Engineer: A tryptophan on a strand of our target, the NigD-like protein from Alistipes, lies against two helices of a 73-residue minibinder.

The target sequence is: MDIMKKFGLFLIAAIAVTAFTSCNDDDGGEPLRTLITTVRTLDGGDYYFQRDNGETLYPGNKSRVPGYKPDPDKTQRVIIWFTLQNGIADYDYNIDLYFVENIYTGTSEIVTDAARLEELGSAKTGFQSNTFNLTKEWLTFYALYPVSDNSKHTFTVIVNEVKDEGEKGDGGAEQSEAAETDYLQLELRHNPGGDTQGYTDGYYVSFDLTPLAERLEGKKGVVLHIETNKNGPQEIKLDLLQKK

The starting binder is: SSRKEILSLLSNPEEAVKALQIILKNLKDDLKETKEKLKKEKSKKERKALKRKIKRIKGNIEYVKELIRAARQ

Co-folded model of the target and the binder:
Amino acid sequence: MDIMKKFGLFLIAAIAVTAFTSCNDDDGGEPLRTLITTVRTLDGGDYYFQRDNGETLYPGNKSRVPGYKPDPDKTQRVIIWFTLQNGIADYDYNIDLYFVENIYTGTSEIVTDAARLEELGSAKTGFQSNTFNLTKEWLTFYALYPVSDNSKHTFTVIVNEVKDEGEKGDGGAEQSEAAETDYLQLELRHNPGGDTQGYTDGYYVSFDLTPLAERLEGKKGVVLHIETNKNGPQEIKLDLLQKK
Amino acid sequence: SSRKEILSLLSNPEEAVKALQIILKNLKDDLKETKEKLKKEKSKKERKALKRKIKRIKGNIEYVKELIRAARQ
């Protein structure tokens, strides 16, 4: 029985469960919530979380996760489980933190060199179709791939600008490069680090889009190109989420 | 949002159960601690708030137990 099929059928929109309840509701009953956020480090080993919409969550109670120590020199995405608490002056939310776990946090780049494409890898990667979330800073989704040692895998999101006469580019169909000027064309690159013999399993991946900020300026969204095993090349069109 | 959507936020089923068991333990500890605070609290307003918190923690415990059962199927 493939338990992962049972988990992978639904939208990341379930994460937005916290978005439809007021954080200052003090009826005393706060449901347990979960989010994918960015951990931000503070002095003295303290930290807070930032939602993709920019809102901040300070863990006023982190006593349940005493071993969590984010690296101040790295940008890191996390899954958190928490309840809302009464407010705090310098943050949008005060939270009671029950669980925190790092997820794959990759980067993005513009690639102009074919040798760089080879370094970034071309391994095929599946995905759960309703898990995509896009902001100016973060592209997040649930990836599916053969894996036995996840630490060997790297993923990168790229703008492919490798020039090659008469070629078929990996950055999308030749016919589409001028057709959607409102959407930035992106590729997922997957380097399995030699780990190709595992069973297919699922992991969330997030990509820092800050290196592409200039290319995203004025765009409505992206088209993400992924090479998959079962369905060949796929194009996922994603609109940028608007900040409210 | 269904239980399946929330479970998809966790890595894989085995890791999902591990994470949920950690969360469940933390909720049970929180329940115990909150009940002890209620025994000592004399303010009518604060006692009422603690009672609502206890009810919610119990609901969250049952929710996590349901997620664990779903993840094991």

What surrounds that tryptophan?

Analyst: It is the target's Trp81, met by binder Ile23 and Leu67. The binder's second helix also runs along target Phe99, Tyr98 and Arg64, while the loop before it reaches target Tyr142 and Asp201. Every structure and binding outcome here comes from prediction, with nothing measured.

Engineer: Each variant builds on the best design so far. What happens with binder Arg56 to Asp, in the third helix?

Analyst: Computed binding goes up, and the replacement is kept. Arginine lies along target Gly29, Glu30 and Pro31, whereas aspartate meets only Gly29 in a shifted pose. Those contacts do not explain the gain.

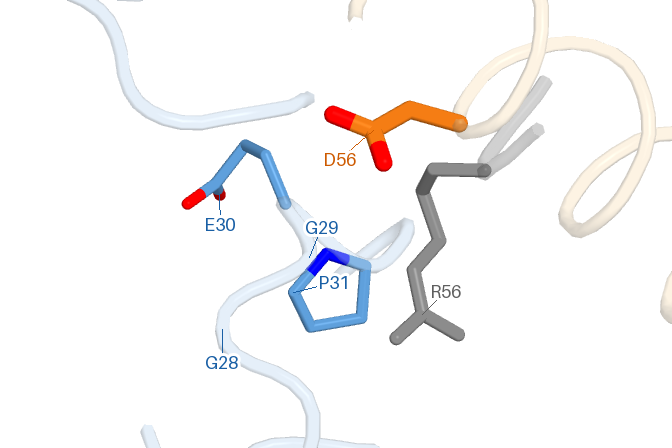
Arg56 to Asp near target Gly29, Glu30 and Pro31, with the old side chain gray, the new one orange and target residues blue. Each close-up shows one of several predicted models, with close polar atoms joined by dashes; only those that persist from model to model count as bonds in the text.

Engineer: What about Leu9 to Ser in the first helix, with Asp30 to Glu in the second?

Analyst: That variant ranks far lower and cannot be placed reliably on the target. Binder Leu9 only grazes target Leu11 and Ile12, but binder Asp30 forms a salt bridge with target Arg64 and a hydrogen bond with Tyr98. Glutamate keeps the charge, though its extra length may spoil that geometry. Either replacement could be responsible.

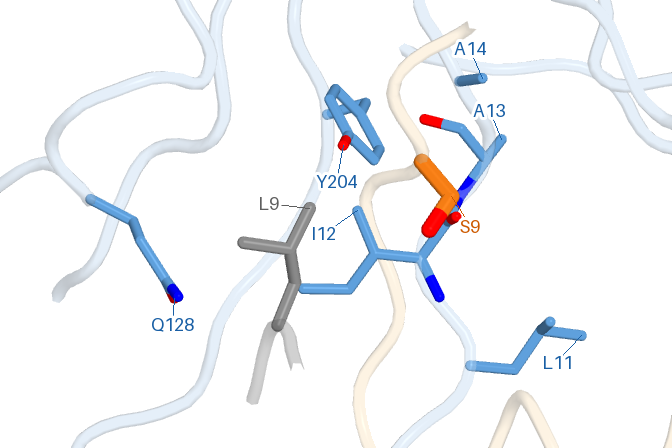
Leu9 to Ser, overlaid on the earlier pose, near target Leu11 and Ile12.

Engineer: And Asp30 to Glu with Arg3 to Phe, in the first helix?

Analyst: Computed binding again drops sharply, leaving no dependable pose. Binder Arg3 has no lasting target contact to lose. Suspicion falls on the glutamate both variants share, although neither tests it alone.

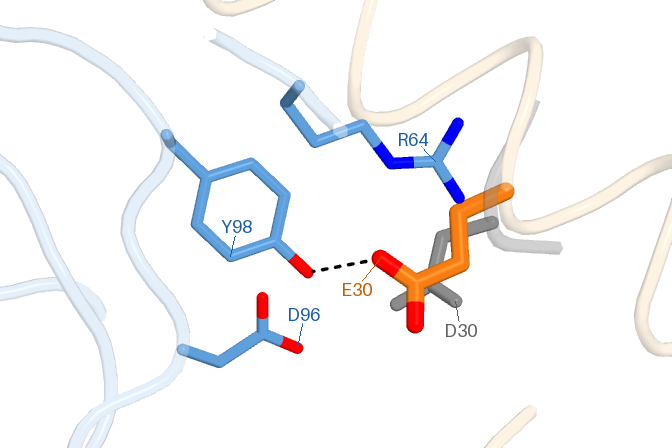
Asp30 to Glu beside target Arg64, Asp96 and Tyr98.

Engineer: How does Ala71 to Val fare, near the end of the third helix?

Analyst: It is predicted to be neutral, so alanine stays. Alanine has no steady partner, while valine reaches target Phe7 as the pose moves. An added hydrophobic contact need not improve a design.

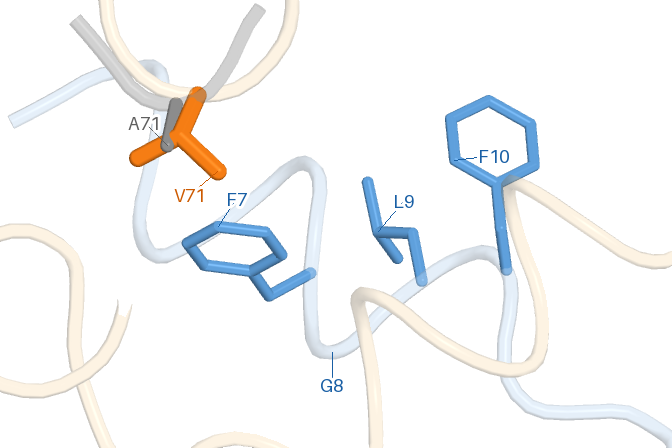
Ala71 to Val with target Phe7 through Phe10.

Engineer: In the same helix, what does Val64 to Phe do?

Analyst: It is predicted to be strongly deleterious. Valine just brushes target Leu32, and with phenylalanine no convincing arrangement of the complex emerges. The ring may be too bulky for the space.

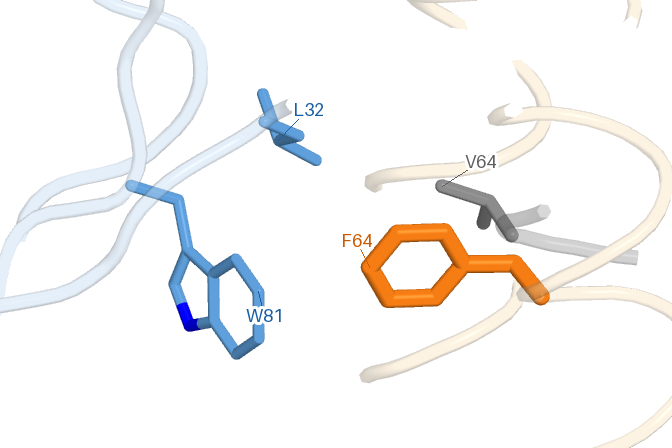
Val64 to Phe near target Leu32 and Trp81.

Engineer: Take Ser1 to Thr at the binder's tip, with Asn26 to Leu in the second helix.

Analyst: The pair ranks much lower, and its placement is uncertain. Binder Ser1 has no regular target contact, whereas Asn26 rests against target Arg64 and Tyr98 and hydrogen-bonds to the Tyr98 backbone. Leucine's side chain cannot make that bond, a plausible cause that this pair does not isolate.

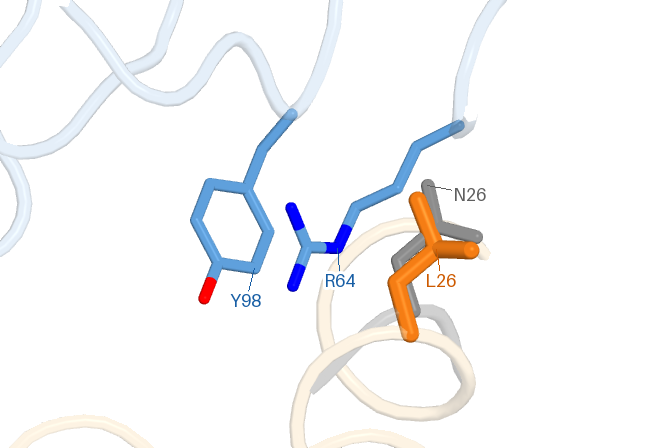
Asn26 to Leu beside target Arg64 and Tyr98.

Engineer: What about Leu10 to Phe in the loop, with Glu15 to Lys in the second helix?

Analyst: Computed binding goes up greatly, and both carry forward. Leucine skims target Tyr142, while phenylalanine packs against target Trp81 and makes a backbone hydrogen bond to Tyr142. Glutamate sits near the like charge of target Glu101, while lysine hydrogen-bonds to target Tyr203. The pose shifts, and binder Asp30 gains packing against target Tyr98. Aromatic packing and relief of repulsion may both contribute.

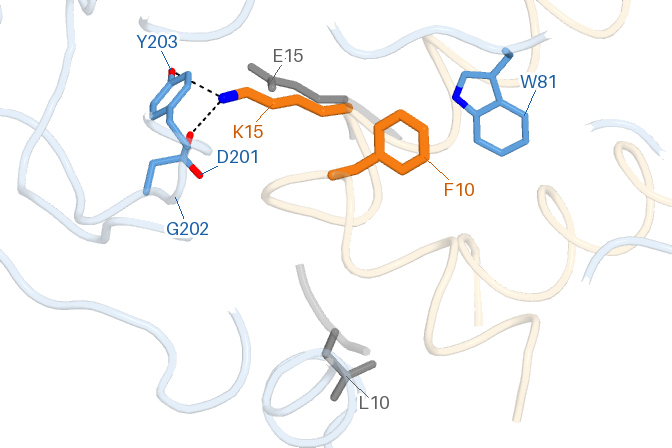
Leu10 to Phe and Glu15 to Lys near target Trp81 and Tyr203, with the old binder overlaid on the new pose.

Engineer: And Lys4 to Glu, in the first helix?

Analyst: The charge reversal is predicted to be harmless, but it is not kept. Although the pose moves, neither side chain consistently touches the target.

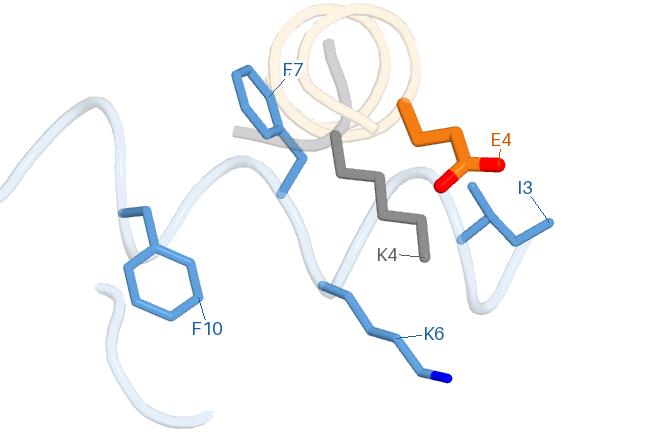
Lys4 to Glu with target Ile3, Lys6, Phe7 and Phe10.

Engineer: What comes of Lys15 to Tyr together with Asn26 to Tyr?

Analyst: Computed binding falls steeply. Binder position 15 trades its hydrogen bond with target Tyr203 for packing against target Lys6. Binder Tyr26 still touches target Tyr98 but lacks asparagine's bonds to the Arg64 and Tyr98 backbones. In the altered pose, binder Ile22 leaves target Phe99, and target Arg64 loses its packing with binder Asp30 and its salt bridge with Glu33. One or both rings may displace the helix.

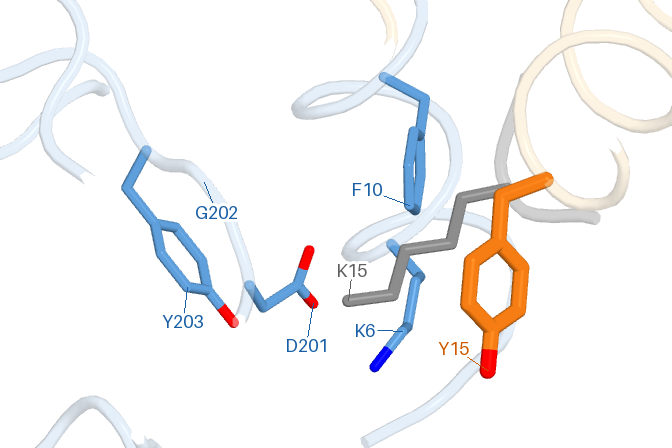
Lys15 to Tyr with target Lys6, Phe10 and Tyr203.

Engineer: How about Val64 to Ala?

Analyst: It ranks lower. Valine's light touch on target Leu32 disappears. Since phenylalanine also fares badly, this position seems to suit a medium-sized side chain, perhaps partly to support the binder's own fold.

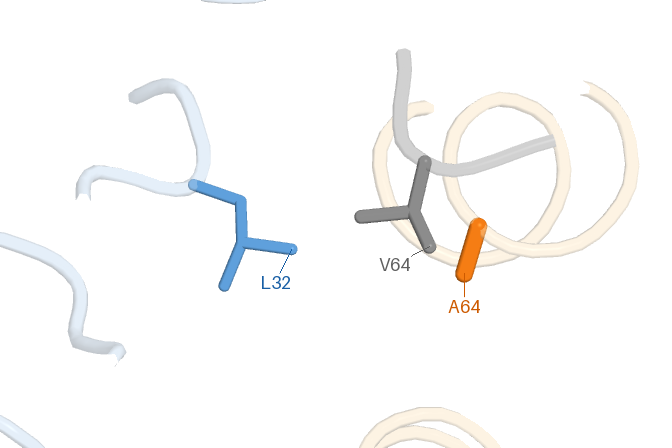
Val64 to Ala beside target Leu32.

Engineer: What of Ser11 to Pro in the loop, with Ala19 to Ser in the second helix?

Analyst: Together they are predicted to be beneficial, and both join the best design so far. Binder Ser11 touches target Gly202 and makes a backbone hydrogen bond to Tyr142; proline instead lies against target Tyr203 as the pose adjusts. Binder position 19 meets target Phe99 either way. Proline may stiffen the loop usefully, but its contribution cannot be separated from serine's.

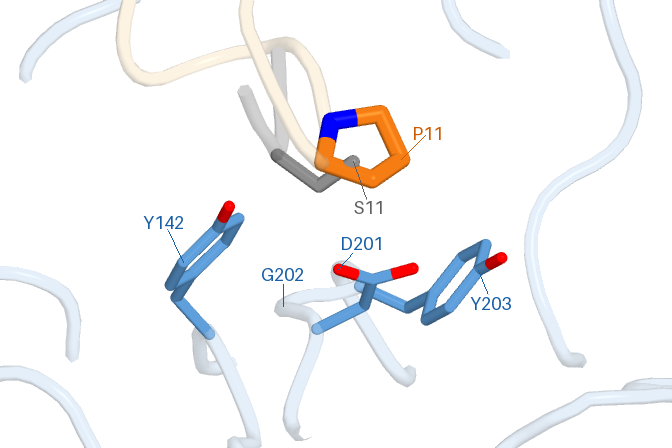
Ser11 to Pro near target Tyr142, Gly202 and Tyr203.

Engineer: At those same positions, what about Pro11 to Gln and Ser19 to Thr?

Analyst: Computed binding is about unchanged, so proline and serine stay. Glutamine keeps contact with target Tyr203, adds Ile79 and Ile103, and hydrogen-bonds to Glu101 and the Asn102 and Tyr204 backbones. Threonine still meets target Phe99. As the pose shifts, binder Ser8 rearranges its bonds, and binder Ile6 and Leu9 leave target Trp81 and Thr34, respectively. Gains and losses may cancel.

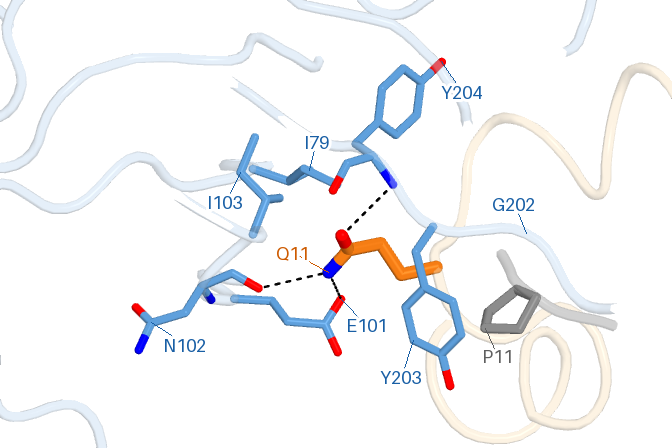
Pro11 to Gln near target Ile79, Glu101, Ile103 and Tyr203, with the old binder overlaid on the new pose.

Engineer: And Ile6 to Met in the first helix, with Asp30 to Gln?

Analyst: That combination is predicted to be harmful. Methionine keeps isoleucine's contact with target Trp81 but loses target Ile15. Glutamine still hydrogen-bonds to target Tyr98 but, being uncharged, gives up the Arg64 salt bridge. That loss may outweigh any relief of repulsion from target Asp96, though the pose and other contacts change too.

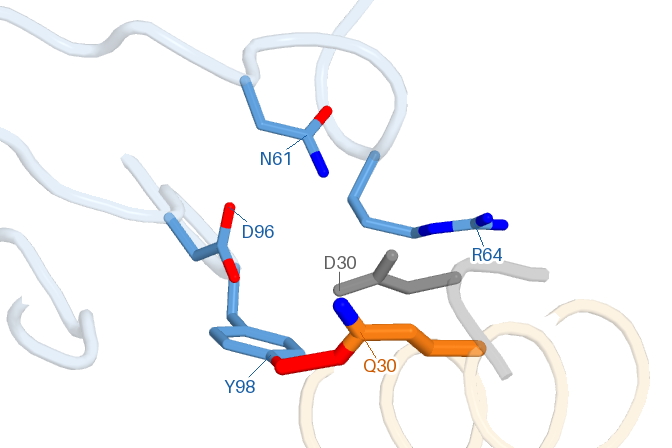
Asp30 to Gln among target Asn61, Arg64, Asp96 and Tyr98.

Engineer: What happens with Ile23 to Glu and Leu27 to Arg, both in the second helix?

Analyst: The variant ranks far lower, without a trustworthy pose. Binder Ile23 covers target Trp81 and Phe99, and binder Leu27 covers target Tyr98. Burying charges against these rings probably costs too much in lost contact with water.

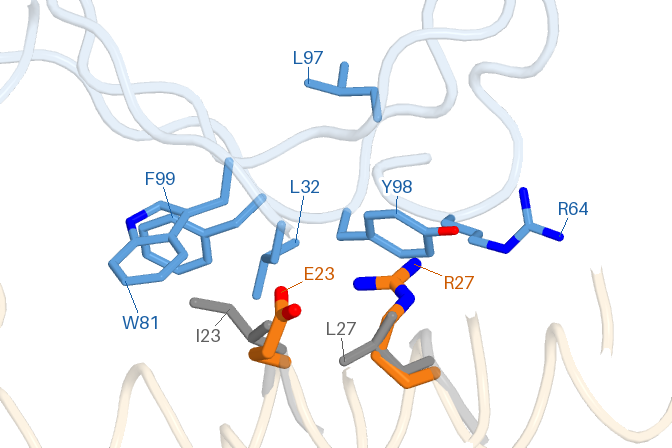
Ile23 to Glu and Leu27 to Arg, overlaid on the earlier pose, near target Trp81, Tyr98 and Phe99.

Engineer: How does Ile6 to Gln fare with Lys15 to Met?

Analyst: Computed binding goes down. The pose moves, and glutamine keeps neither of isoleucine's contacts with target Ile15 and Trp81. Methionine merely grazes target Tyr203, where lysine donates a hydrogen bond. Either loss could matter.

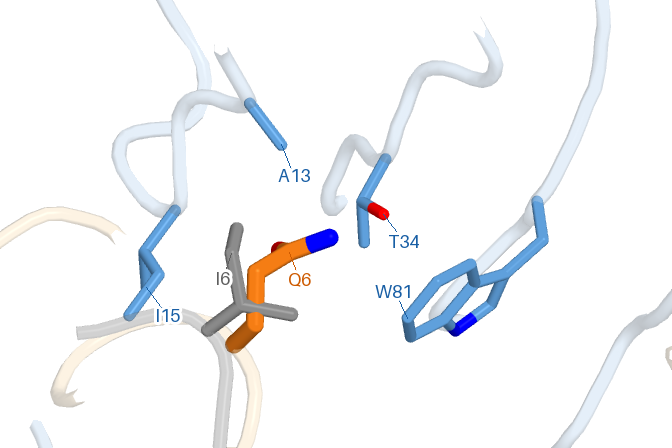
Ile6 to Gln near target Ile15, Thr34 and Trp81.

Engineer: And Pro11 to Val with Ile23 to Met?

Analyst: The pair is predicted to be very harmful. Where proline packs against target Tyr203, valine only skims it, along with Glu101 and Gly202. Methionine still meets target Trp81 and Phe99, but the pose changes, separating binder Ile6 from target Trp81 and binder Leu9 from target Thr34. Binder Lys15 also loses its bond to target Tyr203. Both replacements are nonpolar, so shape probably matters at one or both positions.

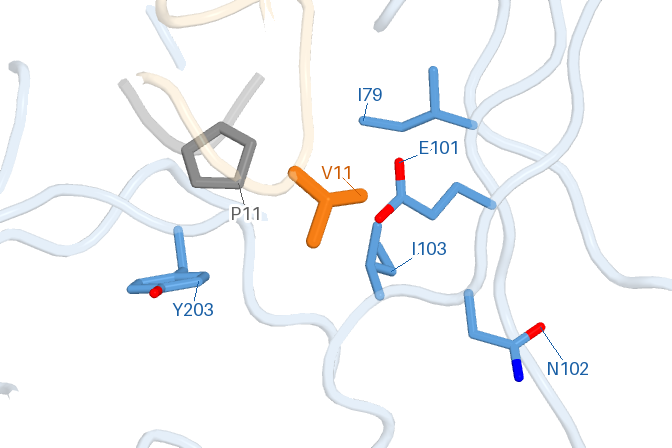
Pro11 to Val near target Glu101 and Tyr203, with the old binder overlaid on the new pose.

Engineer: Which design ranks highest overall?

Analyst: The one carrying Arg56 to Asp, Leu10 to Phe, Glu15 to Lys, Ser11 to Pro and Ala19 to Ser. It ranks far above the start, with a confidently predicted interface.

Its sequence is: SSRKEILSLFPNPEKAVKSLQIILKNLKDDLKETKEKLKKEKSKKERKALKRKIKDIKGNIEYVKELIRAARQ

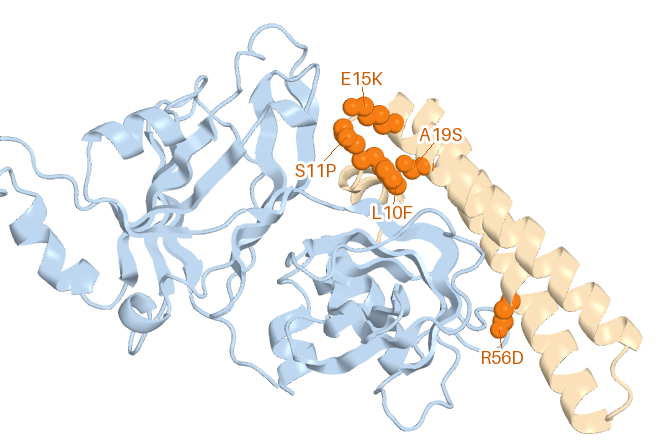
The whole final complex, with the target pale blue, the binder pale orange and side chains that differ from the start as orange spheres.

Engineer: So what does this target want from a binder?

Analyst: The predictions favor nonpolar cover for its aromatic residues: binder Ile6, Phe10, Ile23 and Leu67 on target Trp81, binder Ile22 and Ile23 on target Phe99, and binder Leu27 on target Tyr98. Beside that patch, they favor short polar side chains, with binder Asn26 bonding to the target backbone and binder Asp30 engaging target Arg64 and Tyr98.

They also favor a binder with Pro11 and Lys15 at target Tyr203, a small residue at 19, Asp56 by target Gly29, and a medium-sized Val64. They disfavor variants that put charges at binder positions 23 and 27, replace Asn26 with leucine or tyrosine, lengthen or neutralize Asp30, or make position 64 much larger or smaller. Most of these preferences come from paired replacements, so they are firmer for the combinations than for any single residue.